How does a small helical protein hold on to a surface that is both oily and charged? This site on 1,4-dihydroxy-6-naphthoate synthase from Limnoraphis robusta sets aromatic rings, which favor burial, beside acidic side chains and polar loops, which need water or a partner. Every structure here is computed, and every verdict on binding is drawn from those models rather than from measurement.

The target: MNTCESLYCQIFLNTELNKSDIIKGLENLLNTKSTGNVIALESVEIELRDNESFEQKLCKEATNRFLYFPYYIEVDPFPEQTQENQIDLVSKILEYSWSSGFEVVASCDYEEQLPNSGGYKQKLT

The starting minibinder, 76 residues long: SEEEREQKRILQEVKETLESVEKKKEKAEKDEPKRAELAQEIKKFKKLISAMENRKISPEAAKRKLRVLRLALKYI

This is the structural model for those sequences.
Amino acid sequence: MNTCESLYCQIFLNTELNKSDIIKGLENLLNTKSTGNVIALESVEIELRDNESFEQKLCKEATNRFLYFPYYIEVDPFPEQTQENQIDLVSKILEYSWSSGFEVVASCDYEEQLPNSGGYKQKLT
Amino acid sequence: SEEEREQKRILQEVKETLESVEKKKEKAEKDEPKRAELAQEIKKFKKLISAMENRKISPEAAKRKLRVLRLALKYI
């Protein structure tokens, strides 16, 4: 009933593109326009932000590299958003990003329902 | 209040996760790279606990941070 407390998703993103090019790509994918780095859809708000934790060396060399990617995308649902529609939207962004050559990793309560588990690849210990 | 109860729940979850990570580090004897990575993650959990206890972070932001830290642990 209520074990999934939030549909919010944070997608860490590694690319050589600047924010302007990234947001334009998202506008085209979603067939919409942005205001600044924000895309407002009917049931969800998407925002592209700089990751203040970005470190170029750690982005390349850390074990948990995604923490240090230069950007992230917040996919912040309004109350009327459904889990099915949120998963579909996040999956669409992830698949677009991979096909564009970006590295992306999603952090949310439903990672296992996303393509490639949101981009996480389990390491053998 | 509901916000105070929510903060208490999240803080307890952060502390329980930290204890689990500390035990994982203790069990990683002689794997120095893994111990070093776990020590770095432990520092991040302790920083989050401090921010919550000093009311420098909202309960919702803390929950999002905990989620990210848990995902990062899967890499180790």
């Amino acid at each position: 009933m209520n074990t999934c407390e939030s549909l919010y998703c944070q997608i860490f993103l590694n690319t050589e593109l600047n924010k302007s090019d990234i947001i334009k790509g998202l506008e085209n994918l979603l067939n919409t326009k942005s205001t600044g780095n924000v895309i407002a859809l009917e049931s969800v708000e998407i925002e592209l932000r700089d990751n203040e934790s970005f470190e170029q060396k750690l982005c390349k060399e850390a074990t948990n590299r995604f923490l240090y990617f230069p950007y992230y995308i917040e996919v912040d649902p309004f109350p009327e958003q459904t889990q099915e529609n949120q998963i579909d939207l996040v999956s669409k962004i992830l698949e677009y990003s991979w096909s564009s050559g970006f590295e992306v990793v999603a952090s949310c309560d439903y990672e296992e329902q996303l393509p490639n588990s949101g981009g996480y690849k389990q390491k053998l210990t | 209040s509901e916000e105070e109860r929510e903060q208490k729940r999240i803080l307890q979850e952060v502390k329980e996760t930290l204890e689990s990570v500390e035990k994982k580090k203790e069990k990683a004897e002689k794997d120095e790279p893994k111990r070093a990575e776990l020590a770095q993650e432990i520092k991040k959990f302790k920083k989050l606990i401090s921010a919550m206890e000093n009311r420098k972070i909202s309960p919702e932001a803390a929950k999002r941070k905990l989620r990210v830290l848990r995902l990062a642990l899967k890499y180790i």

The binder's third helix lays Val68, Leu71, Ala72 and Tyr75 around target Phe66, while its Lys63, Arg64, Arg67 and Lys74 pair with target Glu5, Asp76, Asp109 and Glu111, respectively. Its second helix adds hydrogen bonds. Each step mutates the incumbent, the best binder so far.

Q: What does Glu41→Asn + Arg64→Lys do to the starting design?

A: It ranks far lower, and the start remains the incumbent. Binder Glu41 hydrogen-bonds to target Asn64, and binder Arg64 rests on target Tyr8 while pairing with Asp76. Lysine keeps the charge but lacks arginine's flat guanidinium group. That may matter, but the variant cannot be placed reliably, so its contacts are unknown.

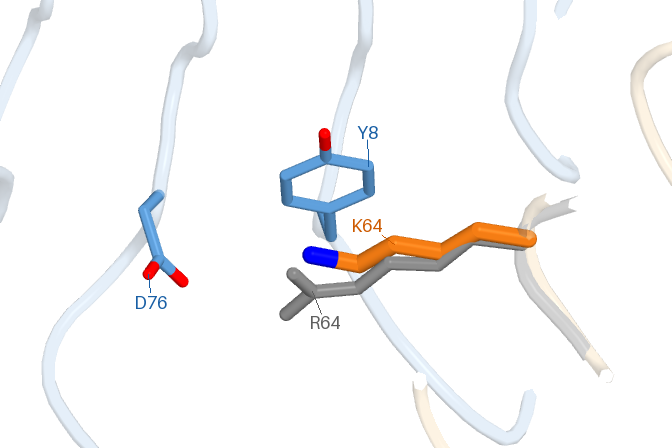
Arg64→Lys overlaid on the earlier pose near target Tyr8 and Asp76, with the old side chain gray, the new one orange and target residues blue. In every panel, a dashed line is a polar contact in that particular model; the text goes by what most predictions agree on, which may be fewer bonds.

Q: How does Ala39→Gly + Tyr75→Phe fare?

A: Predicted affinity decreases, and the pair is dropped. With or without its hydroxyl, the ring at 75 lies against target Thr63, Asn64, Phe66 and Tyr120, and position 39 makes no lasting contact. The contacts leave the loss unexplained, though glycine may loosen the second helix.

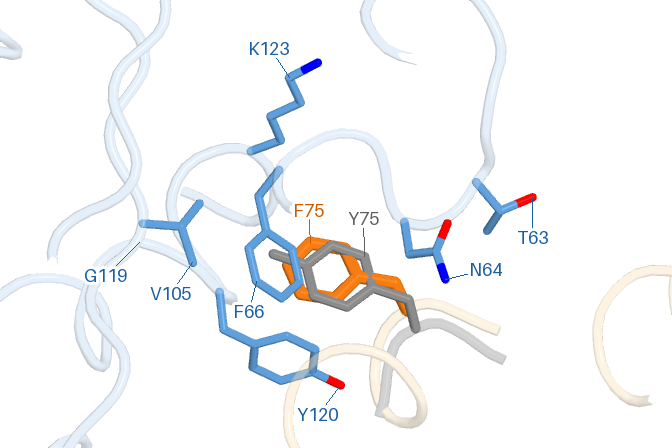
Tyr75→Phe among target Thr63, Asn64, Phe66 and Tyr120.

Q: What follows from Glu37→Asp + Ala51→Leu + Ala61→Gly + Ala72→Gly?

A: This is expected to be a much weaker binder, and no dependable pose emerges. In the incumbent, Glu37 hydrogen-bonds to target Thr63, and Ala72 nestles against target Asn64, Phe66 and Leu67; positions 51 and 61 lack steady partners. Two new glycines could destabilize the third helix, but no mutation is isolated.

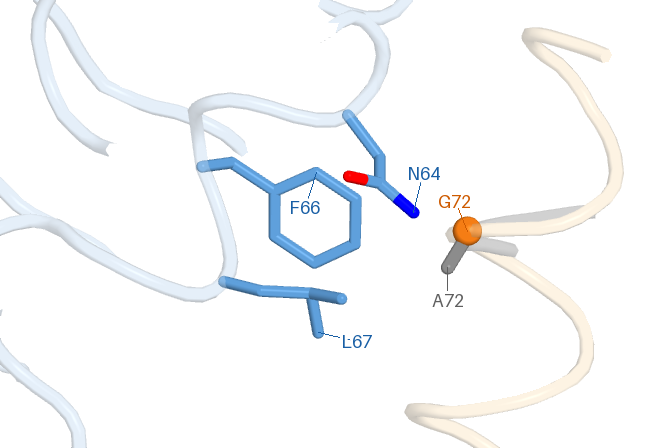
Ala72→Gly overlaid on the earlier pose beside target Asn64, Phe66 and Leu67.

Q: What about two aromatic rings, Glu60→Tyr + Arg64→Trp?

A: They are predicted to impair binding greatly. Position 60 merely goes from grazing target Ser6 to grazing Tyr8. Tryptophan at 64 still meets target Tyr8 but cannot form the salt bridge to Asp76, and binder Leu71 loses target Tyr120. Packing alone seems a poor substitute for arginine's combination of packing and charge.

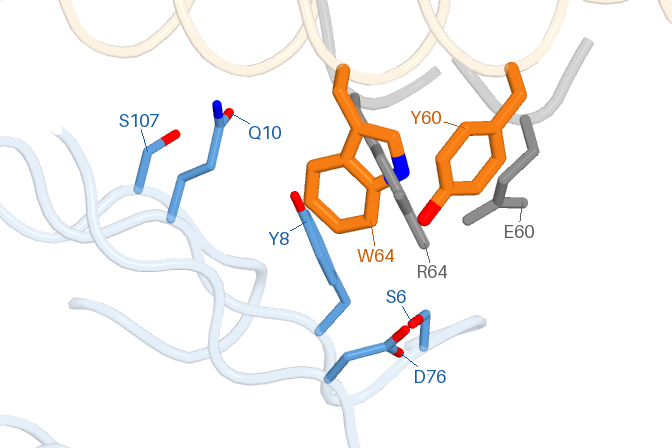
Arg64→Trp and Glu60→Tyr near target Ser6, Tyr8 and Asp76.

Q: Where does Gln40→Asn + Lys44→Phe + Glu60→Ile + Tyr75→Phe land?

A: It ranks higher and becomes the incumbent. Position 44 trades a hydrogen bond to target Tyr68 for packing against Ser53, Leu67 and Tyr68. Binder Phe75 keeps its neighbors and adds target Leu124, while the new Asn40 and Ile60 only brush the surface. Target Glu5 switches its salt bridge from binder Lys63 to Arg64. Extra packing may help, as may removing an acid near target Glu5. Since Tyr75→Phe also appears in a losing pair, its own contribution is uncertain.

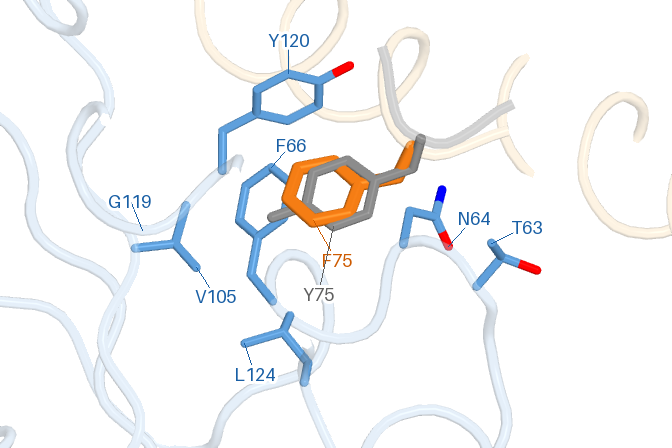
Tyr75→Phe with target Thr63, Asn64, Phe66, Tyr120 and Leu124.

Q: How does this design respond to Arg64→Leu + Arg67→Met?

A: Its predicted affinity decreases sharply, so the arginines stay. Leucine still touches target Tyr8, and methionine lies against target Cys108 and Asp109, but the salt bridges to Glu5, Asp76 and Asp109 vanish. Binder Phe75 also loses target Leu124. The likely lesson is that these acids need countercharges, which oily side chains cannot supply.

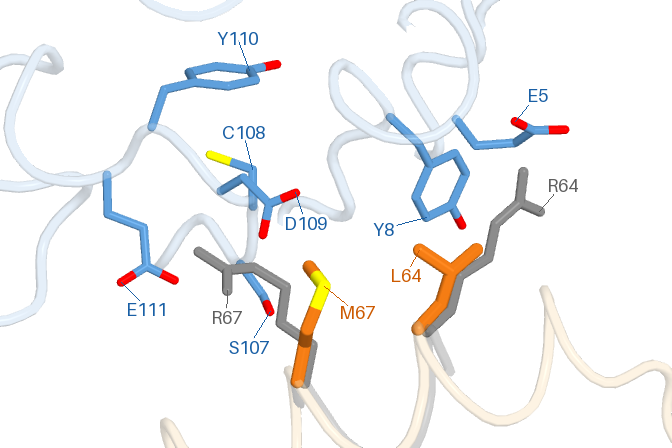
Arg67→Met and Arg64→Leu facing target Glu5, Tyr8, Cys108 and Asp109.

Q: What comes of Glu37→Ile + Glu41→Ala + Leu69→Phe + Leu71→Ile?

A: The variant ranks far below the incumbent and has no trustworthy placement. It removes the side chains that hydrogen-bond to target Thr63 and Asn64, and enlarges one that only skims target Leu67. It also reshapes binder Leu71, which fits against target Phe66, Ser107, Glu111 and Tyr120. Isoleucine branches nearer the backbone and might fit poorly, but any of the four could contribute.

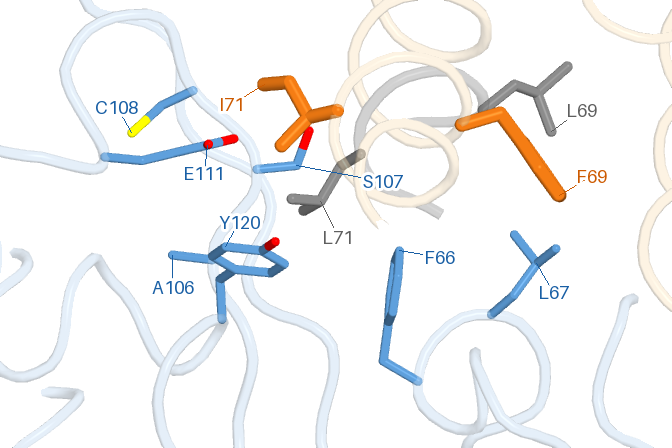
Leu71→Ile and Leu69→Phe overlaid on the earlier pose near target Phe66, Leu67, Ser107 and Tyr120.

Q: And Glu37→Met + Leu71→Tyr + Phe75→Tyr?

A: A much weaker binder is expected, again with an uncertain pose. Methionine cannot reproduce glutamate's hydrogen bonds to target Thr63, and tyrosine may be too large for leucine's place beside target Phe66. The starting design accommodates tyrosine at 75, making that reversion a less likely cause.

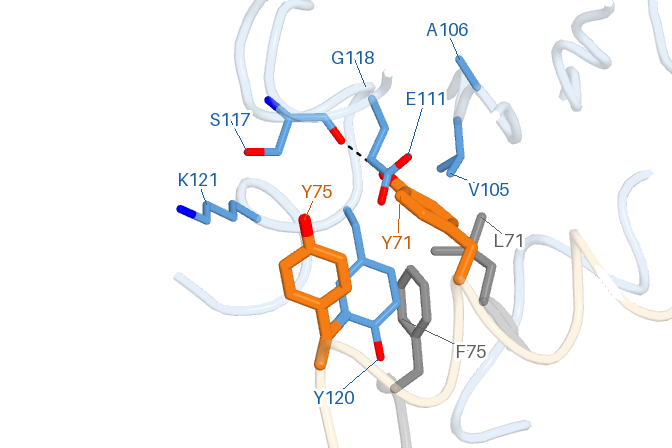
Leu71→Tyr and Phe75→Tyr with target Val105, Ala106, Glu111 and Tyr120.

Q: What is the effect of Glu41→Met + Ala72→Gly?

A: The pair is predicted to improve binding and is carried forward. Position 41 gives up its hydrogen bond to target Asn64 and leans on target Leu67. Position 72 does nearly the reverse, surrendering alanine's packing and bonding to target Asn64 through its backbone. This exchange of roles may outweigh the contacts that binder Phe44, Val68 and Phe75 lose with target Leu67, Phe66 and Leu124, respectively. The same glycine belongs to an earlier losing set, so its company appears to matter.

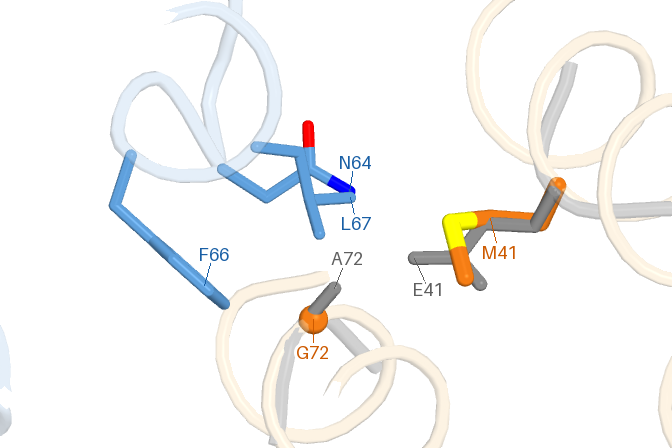
Ala72→Gly and Glu41→Met beside target Asn64, Phe66 and Leu67.

Q: How does Glu37→Phe + Asn40→Tyr + Arg64→Gln + Lys74→Met compare?

A: It ranks far lower, with no reliable model of the complex. The incumbent uses Glu37 to bond to target Thr63, Arg64 to engage target Glu5 and Tyr8, and Lys74 to hold target Tyr120; its Asn40 is peripheral. Losing polar anchors on both helices plausibly hurts, though the blame cannot be divided.

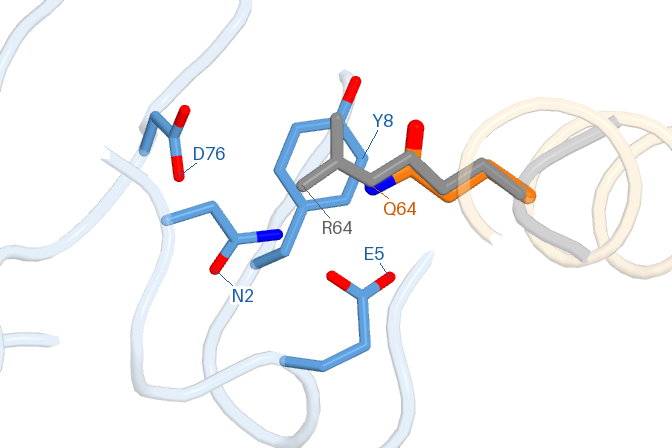
Arg64→Gln overlaid on the earlier pose near target Glu5, Tyr8 and Asp76.

Q: What happens with Pro33→Gln + Glu37→Asp + Lys74→Arg?

A: Predicted affinity increases, giving a new incumbent. Glutamine reaches the backbone of target Glu61, where proline has no steady contact. The shorter aspartate preserves hydrogen bonds to both the side chain and backbone of target Thr63. Position 74 stays against target Tyr120, losing a backbone hydrogen bond there but gaining a salt bridge to Glu111. Binder Phe75 exchanges target Thr63 for Val105. The new polar links offer a reasonable explanation, although neither is tested alone.

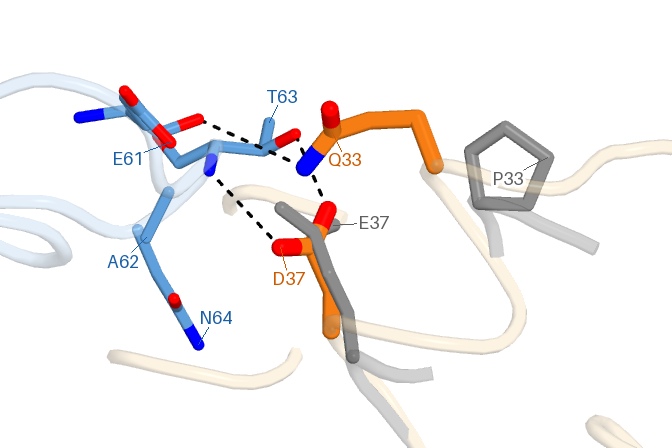
Glu37→Asp and Pro33→Gln along target Glu61, Ala62, Thr63 and Asn64.

Q: Where does Gln33→Arg + Phe44→Asn + Ile60→Val leave things?

A: It ranks about level, and the incumbent stays. Arginine keeps the bond to the backbone of target Glu61, and valine, like isoleucine, scarcely reaches target Glu5. Asparagine replaces ring packing against target Ser53 and Tyr68 with a hydrogen bond to Tyr68. Binder Asn40 and Lys65 pick up target Leu58 and Ser53, respectively, perhaps compensating for the missing ring.

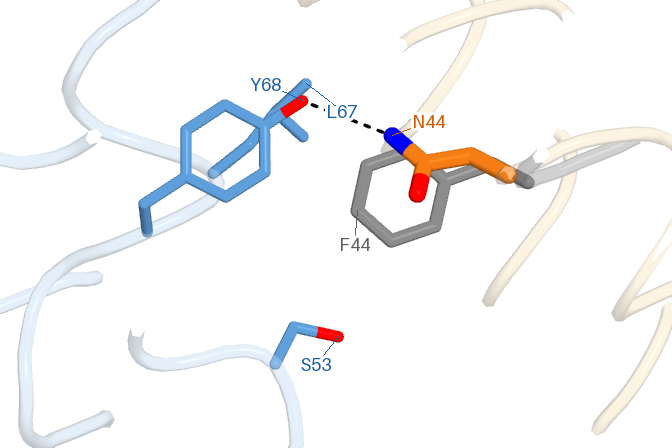
Phe44→Asn next to target Ser53, Leu67 and Tyr68.

Q: What should we expect of Arg67→Tyr + Val68→Leu + Leu71→Met + Arg74→Lys?

A: This step is predicted to impair binding severely. Positions 67 and 74 disengage, forfeiting salt bridges to target Asp109 and Glu111. Methionine at 71 touches target Glu111 and Tyr120 but misses Phe66 and Ser107. Leucine at 68 keeps target Phe12 and adds Leu67, apparently too little recompense, especially as contacts with target Glu61 and Val105 also go.

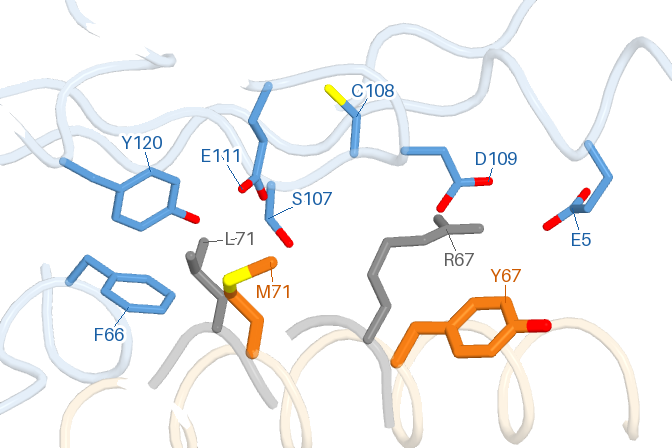
Leu71→Met and Arg67→Tyr with target Phe66, Ser107, Asp109, Glu111 and Tyr120.

Q: How does Arg64→Lys + Leu71→Lys + Arg74→Tyr turn out?

A: Predicted affinity decreases steeply. Lysine at 71 retains leucine's neighbors, adds target Val105 and Ala106, and pairs with Glu111. Yet tyrosine at 74 has no steady partner, binder Phe75 loses target Val105, and lysine at 64 keeps only target Tyr8, leaving Glu5 to binder Lys63. Added contacts need not pay: stripping water from a charge at 71 may be costly, on top of losing two arginines.

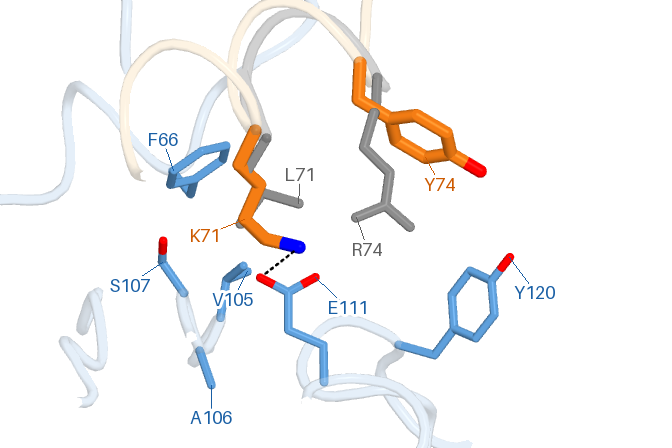
Leu71→Lys and Arg74→Tyr among target Phe66, Val105, Glu111 and Tyr120.

Q: What do two neutral polar residues, Arg67→Gln + Leu71→Ser, bring?

A: The variant is expected to be a weaker binder. Glutamine stays against target Cys108 and bonds to the backbone of Ser107, but loses the Asp109 salt bridge. Serine hydrogen-bonds to target Ser107, Glu111 and Tyr120 while abandoning Phe66, and binder Phe75 regains target Thr63. The new bonds probably replace ones to water, returning less than the lost charge pairing and nonpolar burial.

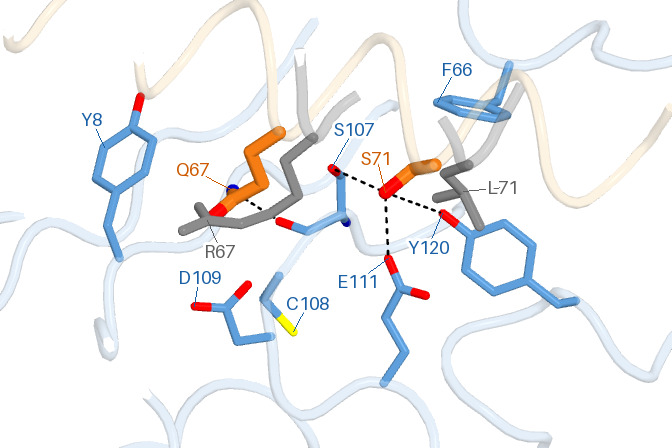
Leu71→Ser and Arg67→Gln near target Phe66, Ser107, Asp109, Glu111 and Tyr120.

Q: What results from Asp37→Thr + Ile76→Thr?

A: It ranks lower and is set aside. Threonine at 37 bonds to the side chain of target Thr63 but not its backbone, and binder Gln33 loses target Glu61. At the binder's tip, isoleucine's packing against target Asn64 dwindles to a glancing touch on Thr63 and Asn64. Both mutations seem to loosen the hold on one target loop.

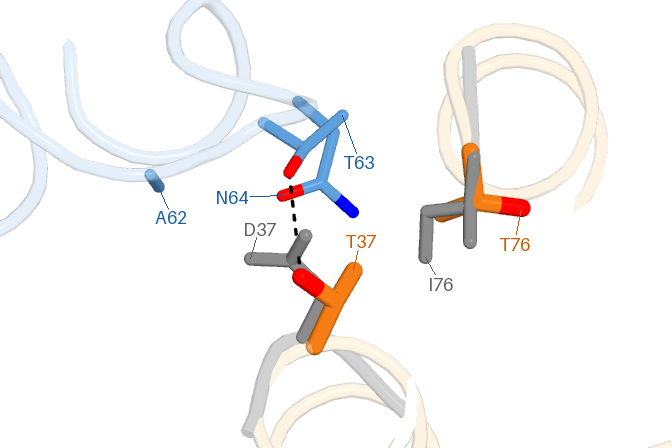
Asp37→Thr and Ile76→Thr beside target Ala62, Thr63 and Asn64.

The best design overall emerges from the eleventh step and ranks far higher than the start. It carries Pro33→Gln + Glu37→Asp + Gln40→Asn + Glu41→Met + Lys44→Phe + Glu60→Ile + Ala72→Gly + Lys74→Arg + Tyr75→Phe, and its interface is modelled with confidence.

Its sequence: SEEEREQKRILQEVKETLESVEKKKEKAEKDEQKRADLANMIKFFKKLISAMENRKISPIAAKRKLRVLRLGLRFI

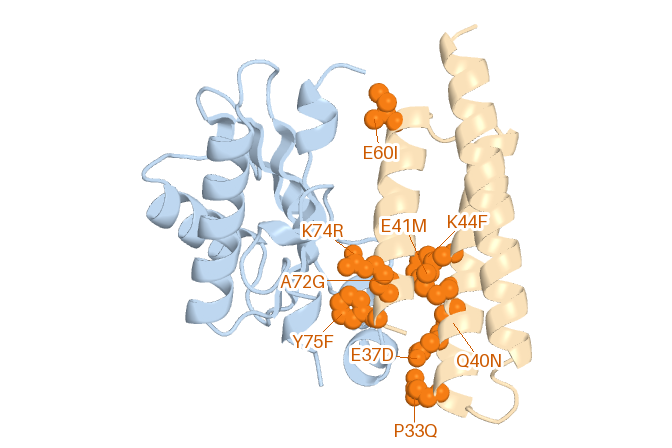
The final complex, with the target pale blue, the binder pale orange and side chains that differ from the start as orange spheres.

What, then, does this target want? The predictions favor a nonpolar center on the binder's third helix: Val68 against target Phe12, and Leu71 with a ring at 75 around target Phe66. They favor arginines around that center, at binder positions 64, 67 and 74, facing target Glu5, Asp109 and Glu111. Along the target stretch from Glu61 to Leu67, they favor a hydrogen-bond donor at binder position 33, an acid at 37, methionine at 41 together with glycine at 72, and perhaps nonpolar bulk at 76. Position 44 appears to accept either ring packing or a neutral hydrogen bond.

They disfavor replacing binder Arg64, even with lysine, removing the charge at 37, 67 or 74, and exchanging Leu71 for bulkier, differently shaped or polar residues. Because every step combines mutations, each of these preferences is an inference from the pattern across designs.